# Fitting a minibinder to the strand edge and side chains of a PilZ domain

An exposed protein surface poses a mixed chemical problem. Its backbone groups give up water readily only for other hydrogen-bonding partners, while its hydrophobic side chains need a cover of matching shape. The target here was a bacterial PilZ domain-containing protein, and the binder an 88-residue minibinder. All structures were predicted, and all effects on binding were computed from them rather than measured.

Target sequence: MPQRNDHRHFYRMMVNAEVKLMINDPEAARVLDGVCRDLSASGMAVEVDEPLEMGTLIRVRLESPDASVAPLDATAKVMRCSQENEDCYQLGLAFLELN

Starting binder: QERLRDADVEILSVTPDRLRFRMGGFELEATLESEKSARLTIRAGDRTKTLPIEADEPMNDEERWREFLAENSRLILAVASYAFEQAQ

Predicted starting complex, target first:
Amino acid sequence: MPQRNDHRHFYRMMVNAEVKLMINDPEAARVLDGVCRDLSASGMAVEVDEPLEMGTLIRVRLESPDASVAPLDATAKVMRCSQENEDCYQLGLAFLELN
Amino acid sequence: QERLRDADVEILSVTPDRLRFRMGGFELEATLESEKSARLTIRAGDRTKTLPIEADEPMNDEERWREFLAENSRLILAVASYAFEQAQ
Repeated sequence: MPQRNDHRHFYRMMVNAEVKLMINDPEAARVLDGVCRDLSASGMAVEVDEPLEMGTLIRVRLESPDASVAPLDATAKVMRCSQENEDCYQLGLAFLELN
Repeated sequence: QERLRDADVEILSVTPDRLRFRMGGFELEATLESEKSARLTIRAGDRTKTLPIEADEPMNDEERWREFLAENSRLILAVASYAFEQAQ
């Protein structure tokens, strides 16, 4: 059976890593802090304390504590947003580009 | 802006159940625990950290491990670096 795609049926690495979400809105550019809960080649699950609209384009950055390691920086789209708890929202982000 | 393409990957061994490799000063080993789950063990000098890996489809295949590295090396390096923030 031929592959459904080039190389995507893989792994989510389960992490608890701080990320910055940079909302690229010319009228209200802002940065939101979040915690990445899992990370894959296709995207990430990120926990934040406020909702974001589905379809919002953001830039997400995972800083490296080791200066010798480049940070992970991606352009992503919000594909889902669900409330997990009081003041806790789970975002599903799909990577459009890894920079 | 820092580059995400700086990771060099050296594969030490690959089997359907296990992948060992080096990158970015880390020695790493992914070991399957089930068809859809694995444990990534990351070593930096004397320190060791582990994290779970989950998959949507069975991943017990050498070719799939090689493709995982080719497509995800930058992601793995970032995760490994962060995992040792608490260990240091």

Initially, the binder's fifth strand paired with target Arg12 and Met14, while its second helix lay across target Tyr11, Met13 and Leu39 to Ala41. Each step mutated the template, meaning the best binder so far.

## The paired strand and nearby loops

When Ile53→Leu/Glu54→Ile was introduced, predicted binding was essentially unchanged, and the template stayed. Binder position 53 shifted from target Tyr11 to Met13. Ile54 kept the backbone hydrogen bond to target Arg12 but replaced the salt bridge with packing, and binder Asp56 also lost its bridge to Arg12. The new packing may have offset those losses.

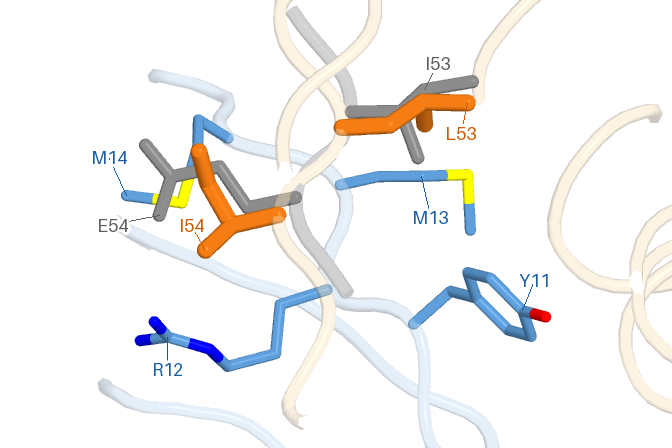
Ile53→Leu/Glu54→Ile beside target Tyr11, Arg12, Met13 and Met14, with old side chains gray, new ones orange and target residues blue. Only one of the repeated predictions is pictured each time, with dashes for its possible hydrogen bonds; some don't hold up in repeat predictions, and the text doesn't count them.

The binder was next altered by Glu54→Gln/Glu85→Asp. Its modelled grip held level, and neither mutation was kept. Gln54 preserved the backbone pairing without a salt bridge, and the shorter Asp85 still reached target Pro65. The charge at position 54 again appeared dispensable.

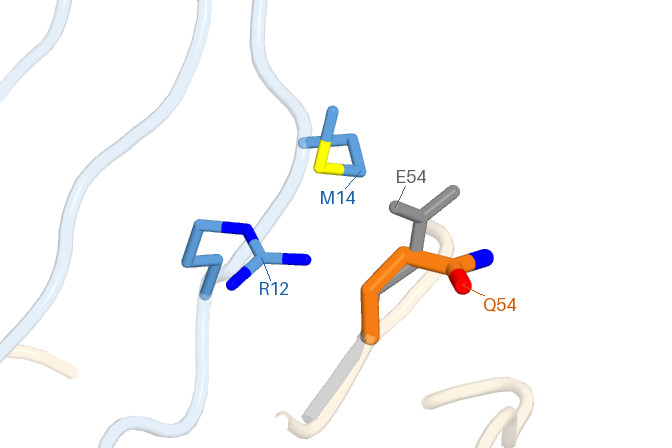
Glu54→Gln beside target Arg12 and Met14.

With Ala55→Ser, predicted affinity stayed where it was, as did the template. Both small residues rested on target Tyr11, although hydrogen bonds from binder Asp56 to target Phe10 and binder Glu71 to target His7 disappeared.

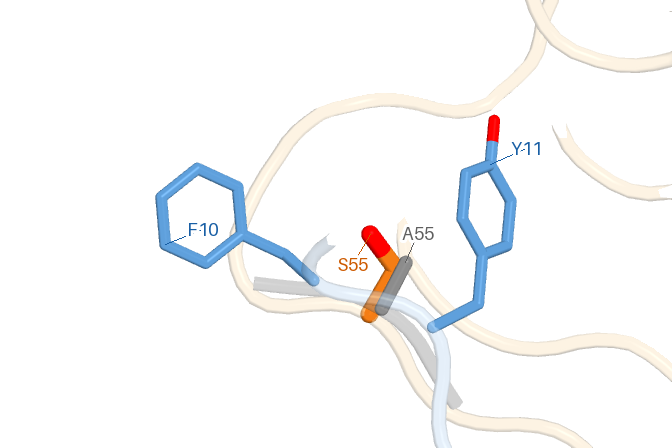
Ala55→Ser beside target Phe10 and Tyr11.

Introducing Glu85→Ile left computed binding much the same, so it was dropped. Isoleucine kept the contact with target Pro65 and added Val69, but the extra hydrophobic contact brought no evident return.

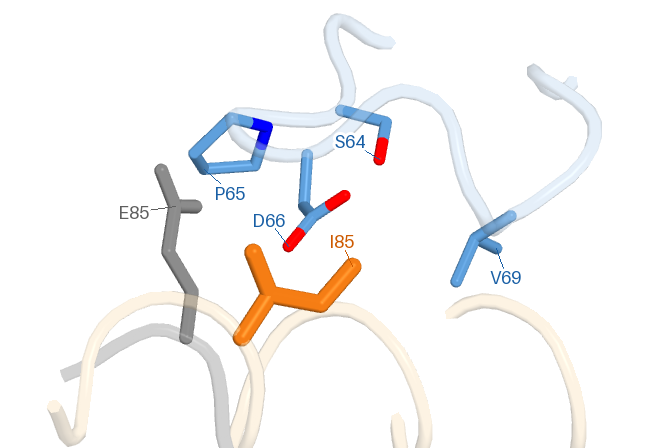
Glu85→Ile beside target Ser64, Pro65, Asp66 and Val69, with the old binder laid onto the new pose.

## The second helix and its surroundings

The binder received Glu71→Arg/Leu75→Tyr. Its predicted grip loosened, and the pair was discarded. Arg71 gave up a hydrogen bond to target His7 and lay against Phe10. Tyr75 retained leucine's contacts with target Leu39, Ser40, Ala41 and Leu72, reached Phe95 and Leu98, and hydrogen-bonded to the Ala41 backbone. More contacts did not make a better design, though either mutation could have been responsible.

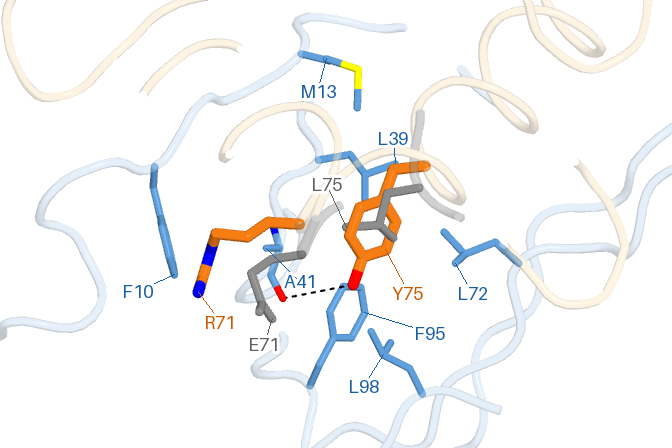
Glu71→Arg/Leu75→Tyr among target Phe10, Met13, Leu39, Ala41, Leu72, Phe95 and Leu98.

With Leu40→Ala, expected affinity fell, and leucine stayed. Neither residue at this position in the binder's fourth strand made steady contact with the target, yet binder Glu71 lost its bond to target His7. Poorer packing within the binder is a possible cause.

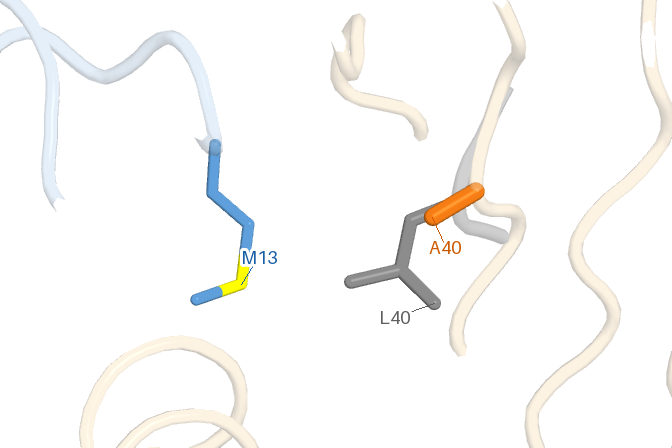
Binder Leu40→Ala, shown with target Met13.

When Ala70→Arg/Ser81→Ala was introduced, predicted binding improved, giving a new template. Position 70 had no lasting target contact before or after. Ser81 had only grazed target Ser64, Pro65 and Val69, whereas Ala81 settled against Val69, a natural partner for a methyl group. Binder Arg64 and Glu67 also engaged target His9. The credit could not be divided between the two mutations.

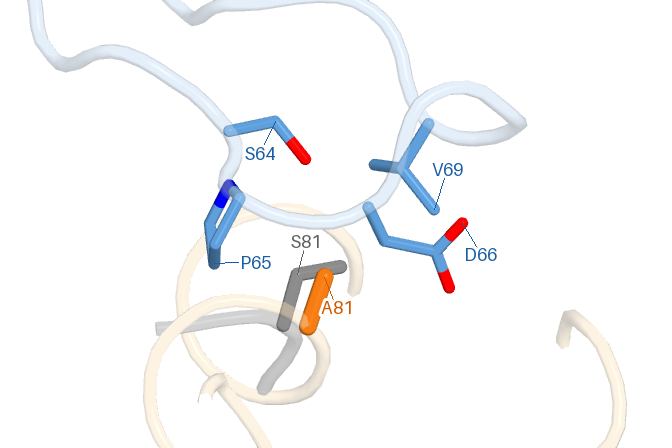
Ser81→Ala beside target Ser64, Pro65, Asp66 and Val69.

This template was altered by Leu75→Thr. Its modelled grip slackened, and the mutation was rejected. Threonine still touched target Leu39 and Leu72 but no longer Ser40 or Ala41, and binder Arg64 lost its hydrogen bonds to target His9 and Tyr11. A short, polar, branched side chain probably filled this patch poorly.

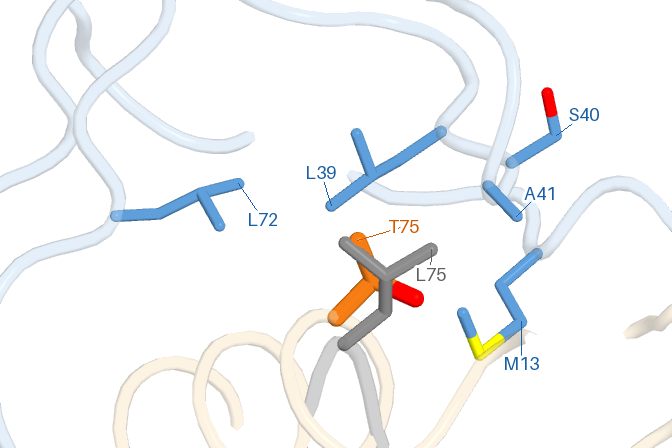
Leu75→Thr among target Met13, Leu39, Ser40, Ala41 and Leu72.

With Leu75→Ala, predicted affinity fell sharply, so leucine again remained. Alanine reached only target Leu39. As with threonine, binder Asn72 gained a hydrogen bond to the backbone of target Ala41, apparently too little compensation. The penalty had grown as the side chain shrank, suggesting that leucine's hydrophobic bulk mattered.

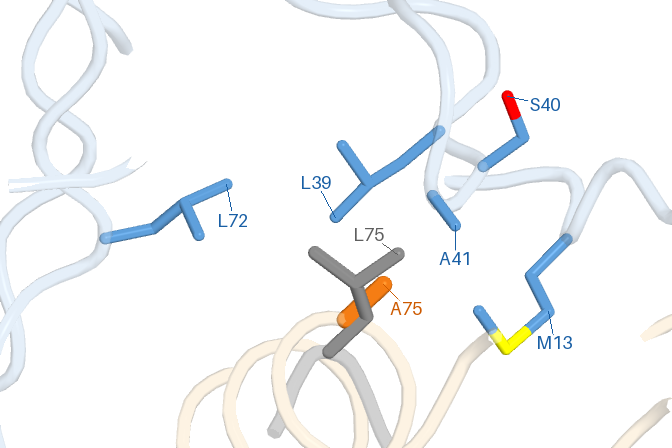
Leu75→Ala among target Met13, Leu39, Ser40, Ala41 and Leu72.

Introducing Asn72→Gln strengthened computed binding, and this design became the template. Asparagine had merely brushed target Tyr11, Ser40 and Ala41. Glutamine hydrogen-bonded to the backbones of both Tyr11 and Ala41 and packed against Ser40 and Ala41, while binder Trp65 joined Tyr11. One extra methylene evidently let the amide bridge two separate stretches of target chain.

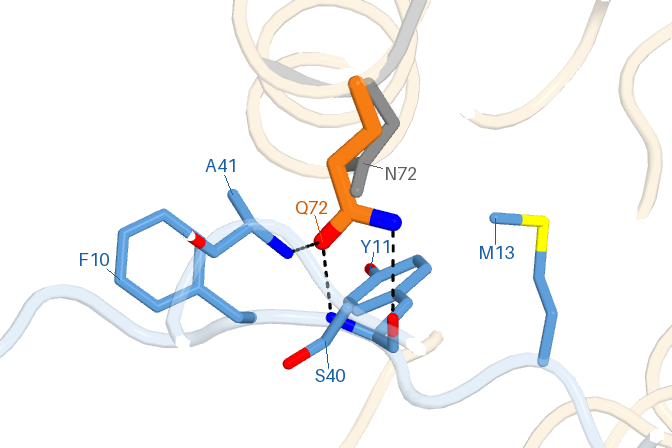
Asn72→Gln among target Phe10, Tyr11, Met13, Ser40 and Ala41.

The binder was then altered by Gln72→Asp. Its predicted grip loosened greatly, and glutamine was retained. Aspartate bonded only to the backbone of target Ala41, and binder Trp65 left target Tyr11. Being shorter, charged and unable to donate a side-chain hydrogen bond, aspartate was probably unsuited to bridging.

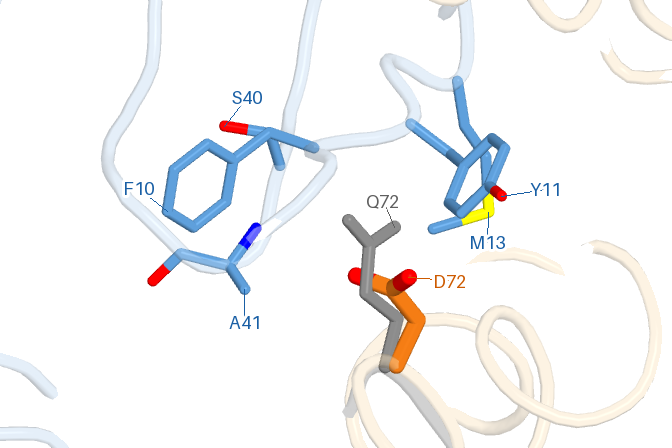
Gln72→Asp among target Phe10, Tyr11, Met13, Ser40 and Ala41.

## Around target His9 and Tyr11

With Ala55→Ser, now tried on the template containing Gln72, predicted affinity rose, and the mutation was carried forward. Serine touched target Tyr11 just as alanine had, but binder Arg64 gained packing on Tyr11 and a hydrogen bond to the backbone of target His9. The benefit may therefore have been indirect. Since the same mutation had earlier been neutral, its value seemed to depend on its surroundings.

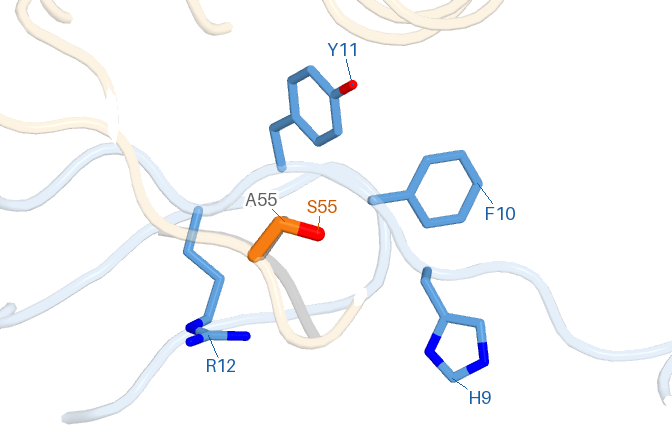
Ala55→Ser beside target His9, Phe10, Tyr11 and Arg12.

When Glu57→Gly/Leu75→Pro was introduced, modelled binding weakened severely, and both were discarded. Gly57 scarcely reached target His9, which glutamate had packed against, and Pro75 lost target Leu72. Binder Asp56 traded its salt bridge with target Arg12 for bonds to Phe10. Proline lacks the backbone NH that a helix uses, making it a likely culprit, though the glycine may have contributed.

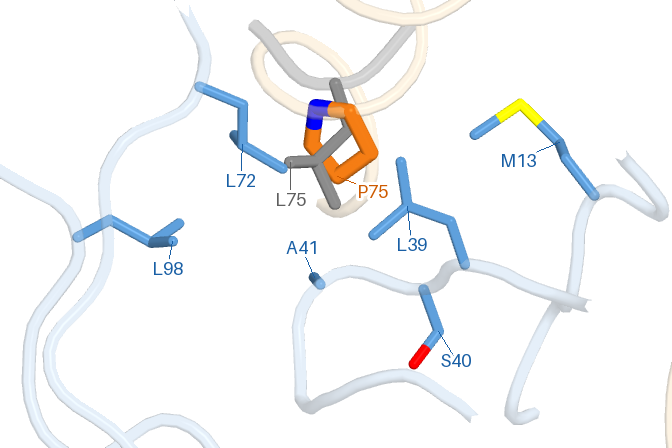
Leu75→Pro among target Met13, Leu39, Ser40, Ala41, Leu72 and Leu98.

The Ser55 template was also altered by Gln72→Asp. Its expected grip was again much looser, and glutamine stayed. This time aspartate lost both backbone hydrogen bonds and only skimmed target Ala41 and Leu98, reinforcing the case for a long, neutral amide.

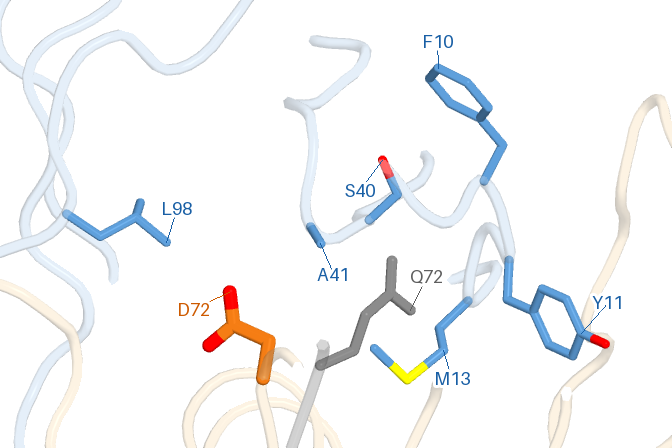
Gln72→Asp among target Phe10, Tyr11, Met13, Ser40, Ala41 and Leu98.

With Arg64→Phe, predicted affinity dropped steeply, so arginine remained. The ring still packed on target Tyr11 but could not hydrogen-bond to the His9 backbone. Binder Met59 and Trp65 also lost Tyr11, and binder Phe68 lost target Met13. Arginine appeared to supply both a polar anchor and a shape that accommodated its neighbours.

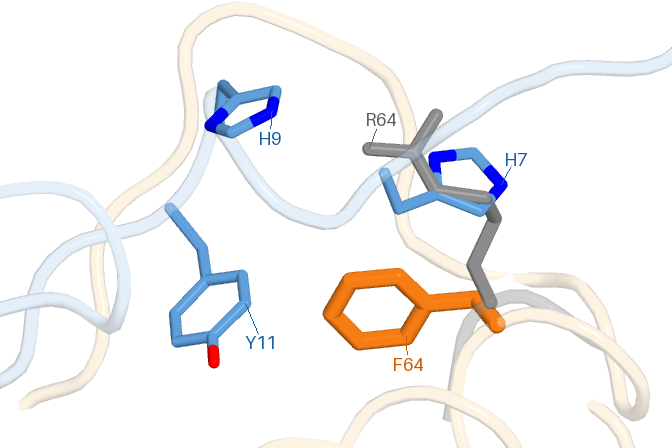
Arg64→Phe beside target His7, His9 and Tyr11.

## The margins of the interface

Introducing Leu51→Val left computed binding essentially unchanged, and it was not adopted. Both side chains packed on target Met13, so this strand position seemed to tolerate a smaller hydrophobic residue.

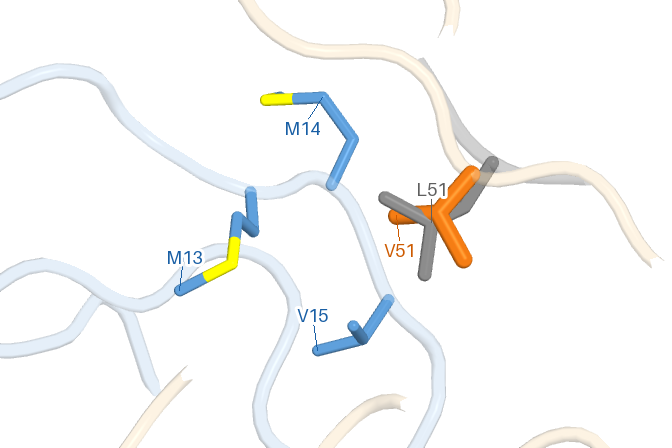
Leu51→Val beside target Met13, Met14 and Val15.

The binder was altered by Gly25→Lys. Its predicted grip stayed about the same, and the template stood. Glycine had made no steady contact, whereas lysine formed a salt bridge from this loop to target Asp66. Exposed ion pairs compete with water, which may explain the lack of benefit.

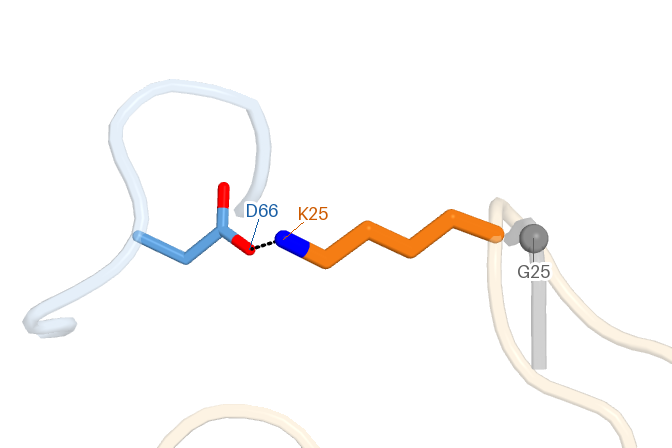
Gly25→Lys beside target Asp66.

With Glu71→Gln, predicted affinity fell, and glutamate was kept. Glutamine still packed on target Phe10 but lost the salt bridge that glutamate made to target Arg8 in this template. Binder Arg64 also let go of target His9 and Tyr11. This charge, unlike that at position 54, may have helped hold a target loop in place.

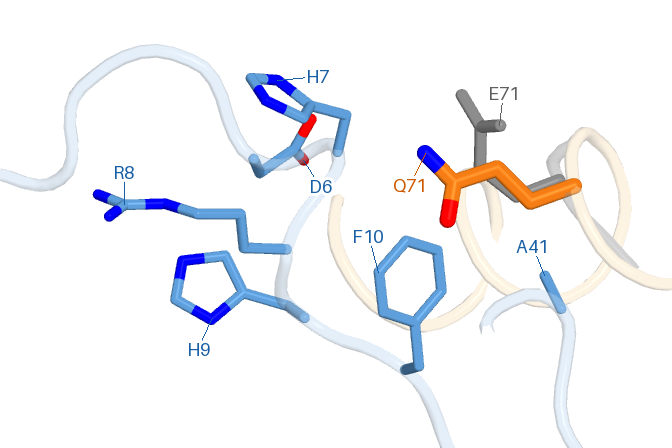
Glu71→Gln beside target Asp6, His7, Arg8, His9, Phe10 and Ala41.

## What the target wants from a binder

The best design carried Ala55→Ser/Ala70→Arg/Asn72→Gln/Ser81→Ala and was predicted to bind far better than the starting binder, with a confidently modelled interface.

Final binder: QERLRDADVEILSVTPDRLRFRMGGFELEATLESEKSARLTIRAGDRTKTLPIESDEPMNDEERWREFLREQSRLILAVAAYAFEQAQ

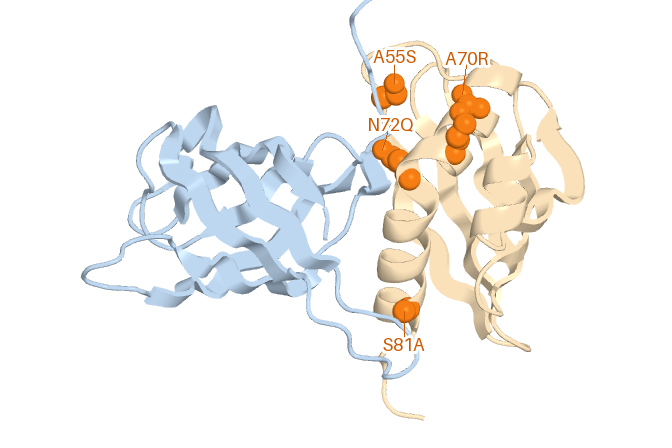
The whole final complex, with the target pale blue, the binder pale orange and the side chains that differ from the start as orange spheres.

The predictions favored an interface carried by the binder's second helix. Position 75 called for leucine's hydrophobic bulk against target Leu39, Ser40, Ala41 and Leu72. Position 72 preferred glutamine, whose amide spanned the backbones of target Tyr11 and Ala41. Position 64 preferred arginine, bonding to target His9 while covering Tyr11, and position 71 preferred an acid facing target Arg8. Serine at 55 helped in the later template, and Arg70 and Ala81 were supported only as a pair.

Alongside the helix, binder Pro52 and Glu54 paired with the target backbone, and side chains in that strand tolerated some variation. The predictions argued against small residues at binder position 75, aspartate at 72, phenylalanine at 64, removing the charge at 71 and trimming Leu40, and they gave no reward for extra peripheral contacts at 25 or 85.